The site on this target, a mitochondrial transcription termination factor 3-like protein from Ptychodera flava, poses a problem of mixed chemistry. Leucine, valine and phenylalanine side chains sit among charged and polar ones, so a helical minibinder has to cover a greasy surface while accommodating the polar groups around it. All structures and binding effects here are computed, and none has been measured.

Target sequence: MRFSAKECKALVLSQPRVLQTGRYKLLSTFDYLHNTVGITHTQFVQFPQVFRSSLPRIKERHQYLVKLERAQYDPTKPGYISLEALFKQPDEVFCKDVAKTSILEFNNFLKTL

Starting binder: MSIMEMLGEVENEEDLEEIERIFLEAVKNMDLNDPKVREGISNVALVHMAMLLWLREQKRRQQ

A model of the two together, with the target as the first chain:
Amino acid sequence: MRFSAKECKALVLSQPRVLQTGRYKLLSTFDYLHNTVGITHTQFVQFPQVFRSSLPRIKERHQYLVKLERAQYDPTKPGYISLEALFKQPDEVFCKDVAKTSILEFNNFLKTL
Amino acid sequence: MSIMEMLGEVENEEDLEEIERIFLEAVKNMDLNDPKVREGISNVALVHMAMLLWLREQKRRQQ
């Protein structure tokens, strides 16, 4: 049995993990990170797991880093923060290691959103 | 240049079509029983689909 190029595409691109992520979430996450946050295509390919993560969490953490004047994602700049920090660690670790603030301060900030 | 690195330089849908051809050809030679291979395929598929949807949405917004 031979598969056409179209059938091979359907088999490869219809992987269950891709289907479970949902097209709206993929678009929303890419659009926010690229157009609002300024994340480059090169940075996306380094952390593909961002598309399986919580967009609300990404938004909260980015907005908090903006408030702290620490939202720098360009790796050539001092104080740069990896894209991974927006989605990976629990809030306690994010506050301690990335934001350099208490979790109480972060939780108080979230009340203002 | 790896497929992920090519995806990082995509500017338009034609770039994505070319990368898709390269990816589908490469998959023919991969061991799909290997979980690491399947994870790599899933990551490429996620990024490819996200970029495609985003490029189409930018085009839609221009109209």

The binder's third helix makes most of the initial contacts. Mutations are always in the binder, and each mutant is compared with the parent, meaning the best design so far.

The first mutant is Ala50→Met, in helix 3, where alanine rests against the target's Phe51. Predicted affinity stands far below the parent's. No reliable complex emerges, perhaps because there is too little room for a long side chain.

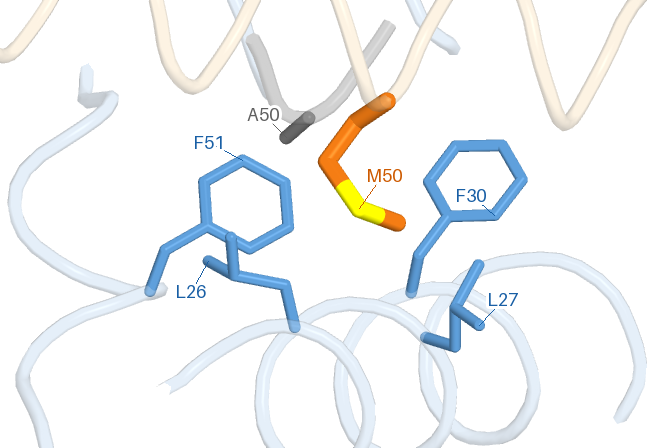
Ala50→Met near target Leu26, Leu27, Phe30 and Phe51, with the old side chain gray, the new one orange and target residues blue. Throughout, dashed lines are the polar contacts of just the one model drawn; the text follows the consensus of the predictions, so the two can differ.

Leu46→Ala/Gln58→Gly alters two helix 3 residues: Leu46 lies against target Val18 and Arg52, while Gln58 grazes Asp31 and Asn35. The pair is expected to lower affinity, and the binder's placement becomes uncertain. Alanine gives up nonpolar surface and glycine tends to loosen helices, so either could be responsible.

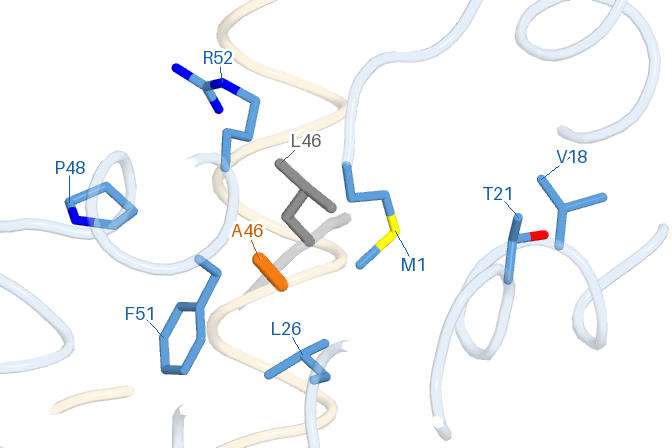
Leu46→Ala with target Val18, Pro48, Phe51 and Arg52.

Glu39→Gln/Gln58→Tyr changes Gln58 along with Glu39, which only skims the target's Arg52 from helix 3. In the model, these mutations severely impair binding and leave no trustworthy pose. Losing an acid near arginine might matter, as might the bulky ring.

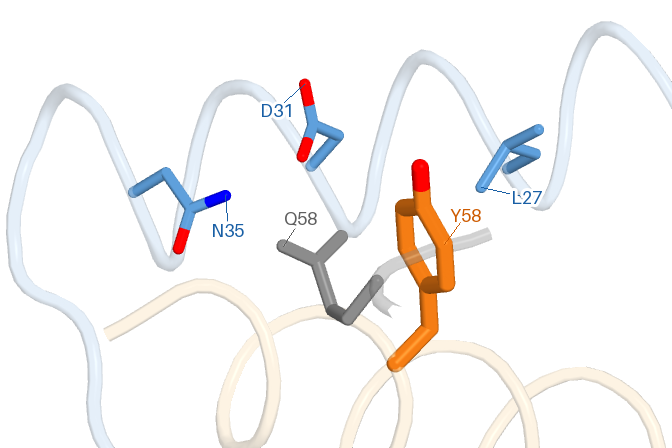
Gln58→Tyr, laid onto the parent's pose, with target Leu27, Asp31 and Asn35.

Ala45→Leu enlarges a helix 3 residue with no stable target contact. Under this mutation, predicted affinity moves upward. Leucine reaches target Val12, and the binder's Val47 gains contact with target Phe51. The longer side chain probably buries nonpolar surface that alanine cannot reach. This mutant becomes the parent.

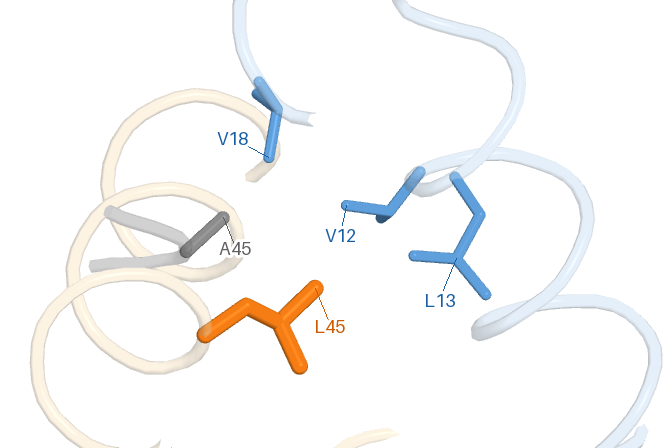
Ala45→Leu with target Val12, Leu13 and Val18.

Leu24→Val/Gln58→Phe pairs Gln58, still at the edge of target Asp31 and Asn35, with Leu24 in helix 2, which has no consistent target contact in this parent. This form is predicted to perform much worse than the parent, and it finds no convincing pose. Valine is a poorer helix former and phenylalanine a poor match for polar neighbors, but their effects cannot be separated.

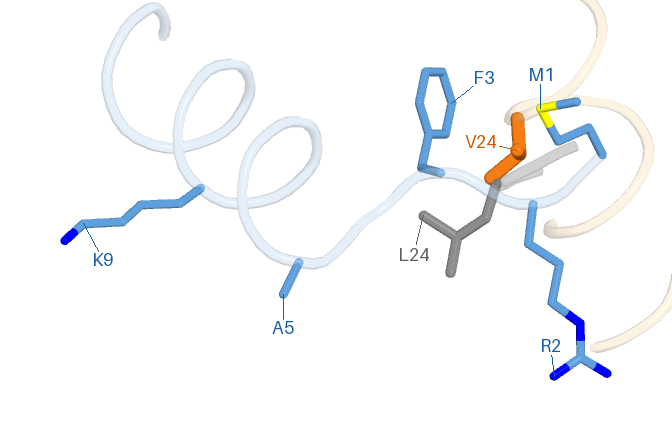
Leu24→Val with target Phe3, Ala5 and Lys9.

In Met4→Thr/Leu32→Phe, the helix 1 methionine covers target Val45 and Pro48, and the loop leucine touches Phe3 and Leu11. For this variant, computed binding strength shrinks sharply. With no dependable complex to inspect, I can only suggest that threonine is too short or phenylalanine too bulky.

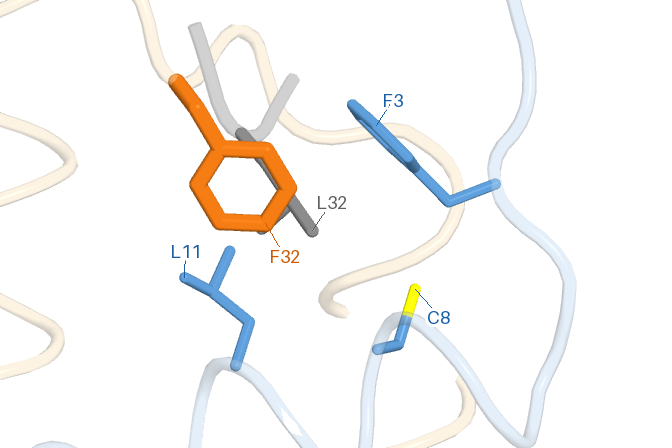
Leu32→Phe with target Phe3, Cys8 and Leu11.

Leu7→Ile/Ile41→Val makes two conservative swaps. Leu7 in helix 1 brushes target His41 and Val45, and Ile41 in helix 3 has no lasting partner on the target. Modelled affinity stands well below the parent's, and the pose is unresolved. Such light contacts do not explain the loss, though the binder's own packing may suffer.

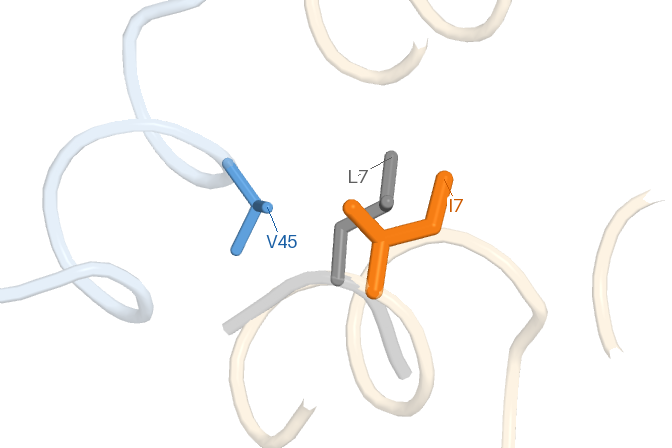
Leu7→Ile beside target Val45.

Met4→Asp/Val27→Ala replaces the methionine over target Val45 and Pro48 and the helix 2 valine against Cys8. This combination is expected to lower affinity greatly, and it yields no credible docking. Both mutations remove hydrophobic bulk, and aspartate would also bring a charge to a nonpolar patch.

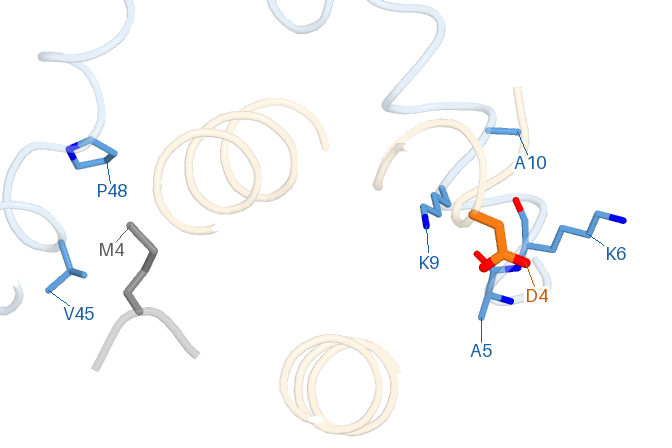
Met4→Asp, laid onto the parent's pose, with target Lys9, Val45 and Pro48.

Leu24→Tyr/Glu57→Lys changes the unengaged Leu24 and a helix 3 glutamate that leans on target Leu27. Introducing them badly impairs predicted binding, with no settled arrangement of the chains. Lysine may be unwelcome near the target's Arg23, or tyrosine may disturb helix 2.

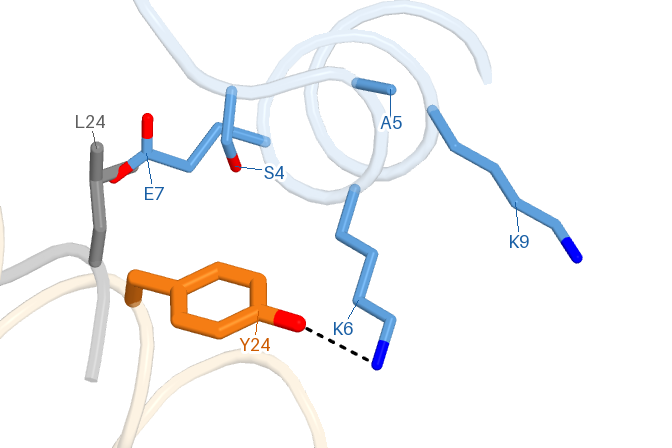
Leu24→Tyr with target Ala5, Lys6 and Lys9.

Val10→Ala/Ser42→Glu involves a loop valine whose backbone hydrogen-bonds to target His41, and a helix 3 serine that now only just reaches Arg52. Here the computed affinity moves upward. Ala10 keeps the backbone bond, while Glu42 forms a salt bridge with Arg52, lies against Phe3 and hydrogen-bonds to its backbone.

Elsewhere, binder Arg38 engages the target's Phe3 backbone and Ser4, and binder Val27 meets Val12, although binder Leu32 and Leu53 lose target Phe3 and Leu26, respectively. Glutamate's charge and reach are a plausible explanation, but Ala10 may contribute. Both mutations carry forward.

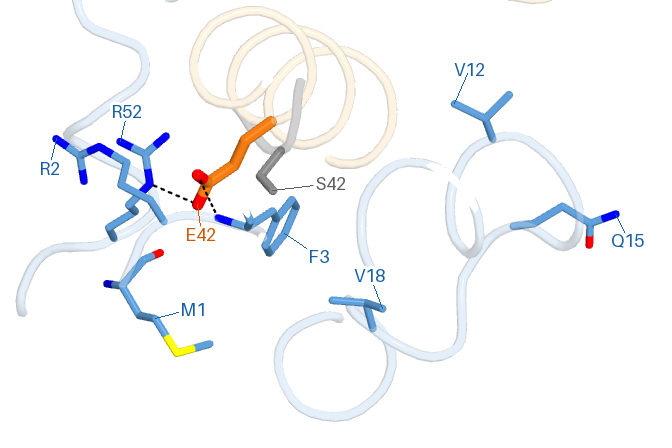
Ser42→Glu with target Met1, Arg2, Phe3 and Arg52.

Met51→Leu changes a helix 3 residue seated against target Phe30 and His41. This form is predicted to perform far worse than the parent. Leucine touches the same residues, so the contacts do not explain the drop. Methionine's flexible, unbranched chain may simply fit better.

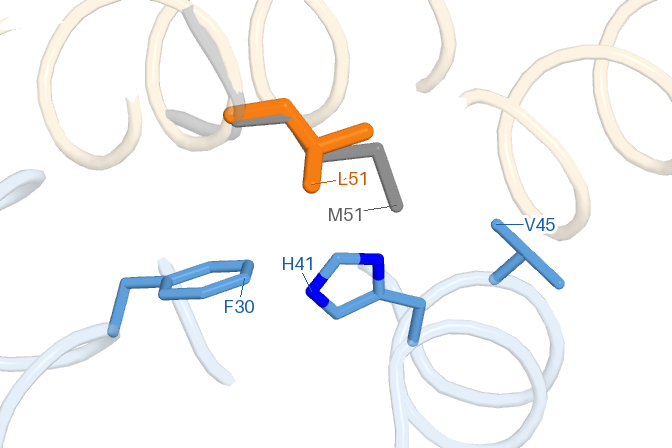
Met51→Leu with target Phe30, His41 and Val45.

Glu42→Ser/Met51→Arg removes that methionine and the glutamate holding target Phe3 and Arg52. Predicted binding strength shrinks drastically, and no clear pose survives. Earlier parents docked with Ser42, so I suspect the charge placed against Phe30, though losing the salt bridge could add to it.

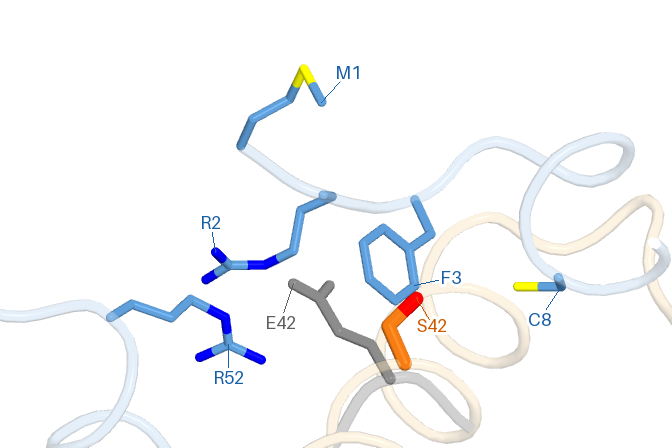
Glu42→Ser, laid onto the parent's pose, with target Arg2, Phe3 and Arg52.

Leu32→Ser/Met51→Gln makes two positions polar: Leu32, now only glancing off target Ala5 and Lys9, and Met51, against Phe30 and His41. Computed affinity stands far below the parent's, and the docking is unreliable. Glutamine is roughly methionine's length but probably lacks the nonpolar character needed. Ser32 could also be at fault.

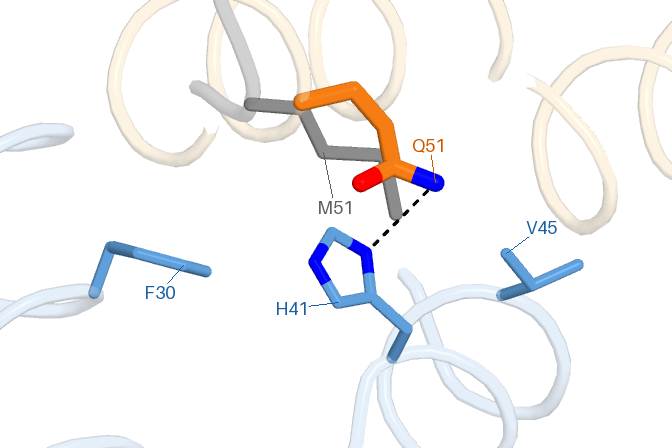
Met51→Gln with target Phe30, His41 and Val45.

Gln58→Glu puts a charge on the residue skirting target Asp31 and Asn35. It is expected to leave affinity essentially intact. Glutamate hydrogen-bonds to Asn35 but sits near the like-charged Asp31, and the two effects may cancel. The parent keeps Gln58.

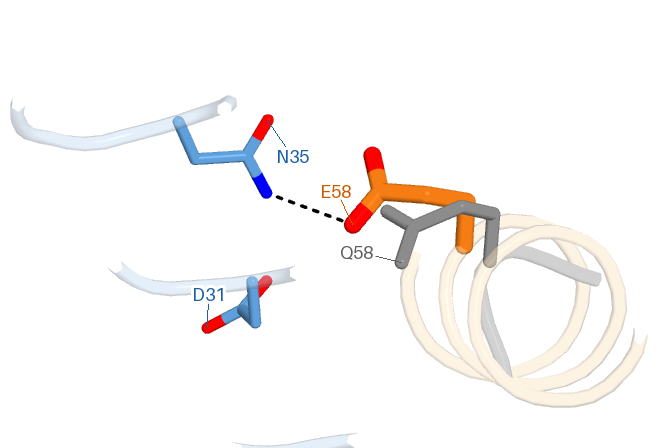
Gln58→Glu with target Asp31 and Asn35.

Ala50→Tyr/Glu57→Asp enlarges the alanine now nestled against target Phe30 and Phe51, and shortens the glutamate on Leu27. These mutations heavily impair modelled binding, leaving the binder without a definite position. Crowding at position 50 would agree with the methionine result, although Asp57 is not tested separately.

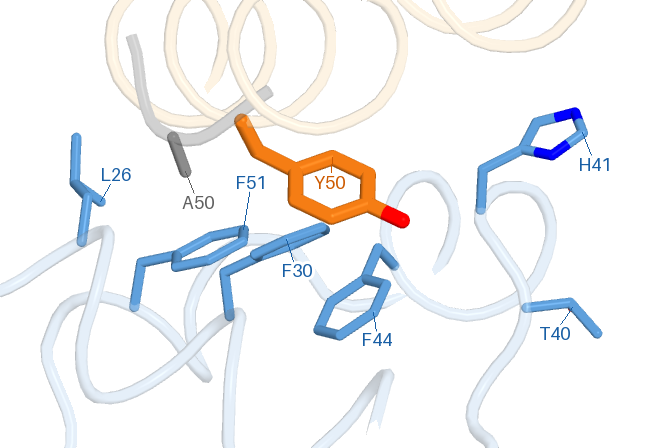
Ala50→Tyr with target Leu26, Phe30, Phe44 and Phe51.

In Leu24→Tyr/Trp54→His, the leucine now touches target Val12. The helix 3 tryptophan spreads over Leu27, Phe30, Asp31, His34 and Asn35, and hydrogen-bonds to Asp31. Predicted affinity moves steeply downward. Tyr24 retains Val12 and binder Glu42 gains a bond to the target's Arg2 backbone, but His54 keeps only Phe30 and His34. The smaller ring's lost coverage and hydrogen bond are a likely cause, though tyrosine is not cleared.

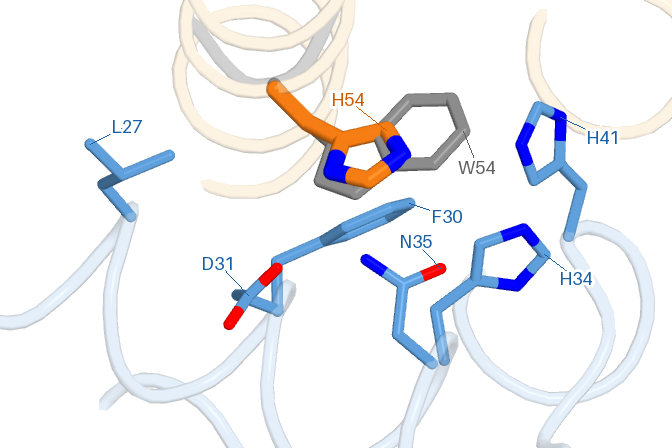
Trp54→His with target Leu27, Phe30, Asp31, His34 and Asn35.

Glu42→Asp/Arg61→Tyr alters two salt-bridging residues in helix 3. Glu42 pairs with target Arg52 and also holds Phe3, while Arg61 pairs with Asp31. This form performs much worse than the parent in the prediction. Asp42 scarcely reaches Arg52, Tyr61 finds no steady partner, and the binder shifts, with its Val27 leaving target Val12 and its Arg38 leaving Phe3 and Ser4. Aspartate seems too short and tyrosine has no positive charge, so both may contribute.

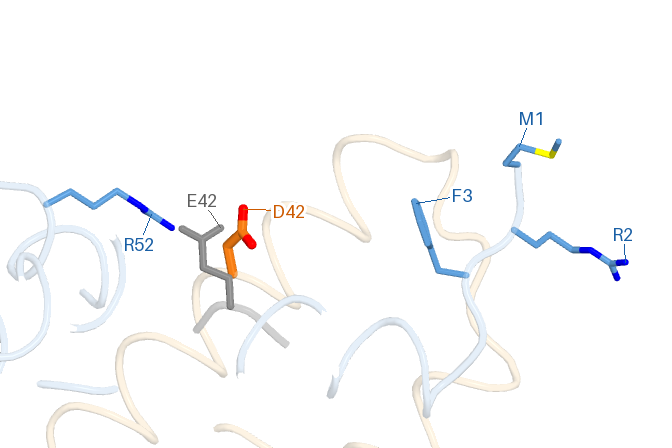
Glu42→Asp with target Arg2, Phe3 and Arg52.

Met4→Phe puts a ring where methionine spans target Val45 and Pro48. The computed strength of binding shrinks. Phenylalanine keeps Val45 but loses Pro48, suggesting that this patch calls for the right shape as well as hydrophobicity.

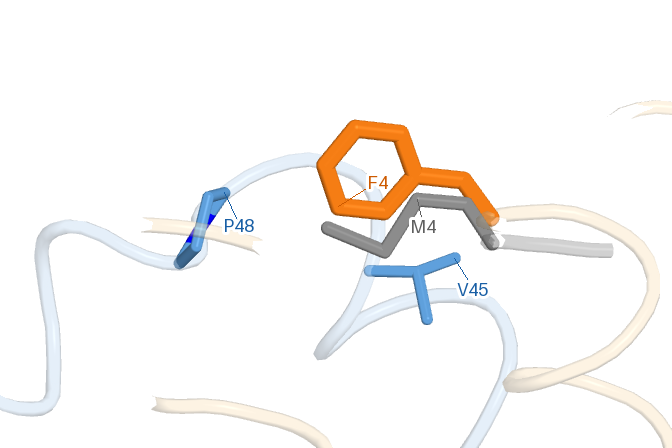
Met4→Phe with target Val45 and Pro48.

Gly8→Ala/Met49→Glu changes a helix 1 glycine loosely bordering target His41, Thr42 and Val45, and a helix 3 methionine against Leu19 and Leu26. Predicted affinity stands above the parent's. Ala8 settles against Val45, while Glu49 gives up Leu19, keeps Leu26 and forms a salt bridge with Arg23. Alanine may also steady its helix, and the gain cannot be assigned to either mutation alone. Both are kept.

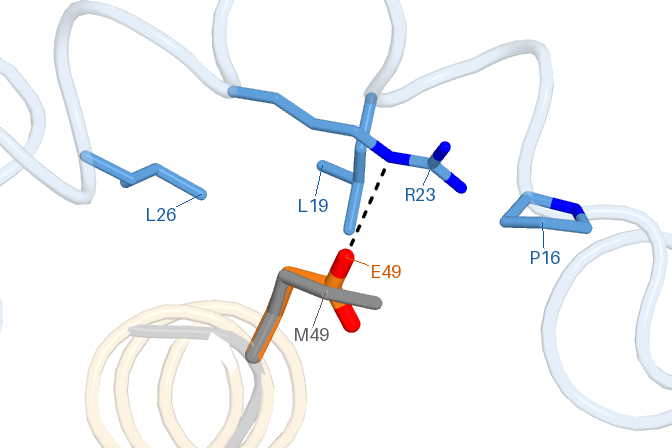
Met49→Glu with target Pro16, Leu19, Arg23 and Leu26.

That makes Gly8→Ala/Val10→Ala/Ser42→Glu/Ala45→Leu/Met49→Glu the best design overall. It has a confidently modelled interface and is predicted to bind far better than the starting binder.

Final binder: MSIMEMLAEAENEEDLEEIERIFLEAVKNMDLNDPKVREGIENVLLVHEAMLLWLREQKRRQQ

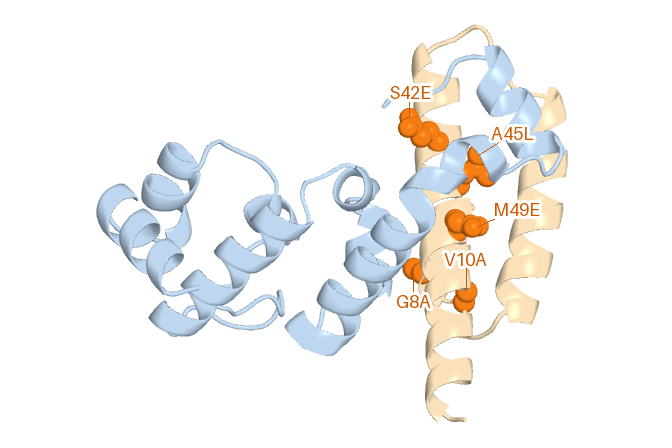
The final complex, with the target pale blue, the binder pale orange and side chains that differ from the start as orange spheres.

For this target, the predictions favor a closely fitted nonpolar center on helix 3. That means a small alanine at 50 against target Phe30 and Phe51, methionine at 51 against Phe30 and His41, and tryptophan at 54 covering Phe30 and bonding to Asp31. Leu46 and Val47 support this center, and Leu45 reaches the target's Leu11 and Val12 patch, touching Leu11 in the final model. From helix 1, Met4 and Ala8 cover target Val45, with Met4 extending to Pro48.

Around that center, the models favor long, complementary charges: Glu42 for target Arg52, Glu49 for Arg23 and Arg61 for Asp31, with Glu39 also pairing with Arg2 in the final complex. Position 58 accepts glutamine or glutamate about equally.

The clearest things to avoid, each predicted to weaken binding on its own, are methionine at 50, leucine at 51 and phenylalanine at 4. Paired mutations also argue, less firmly, against polar residues at 4 or 51, a smaller ring at 54, aromatics at 50 or 58, and shortening or removing the salt-bridging side chains.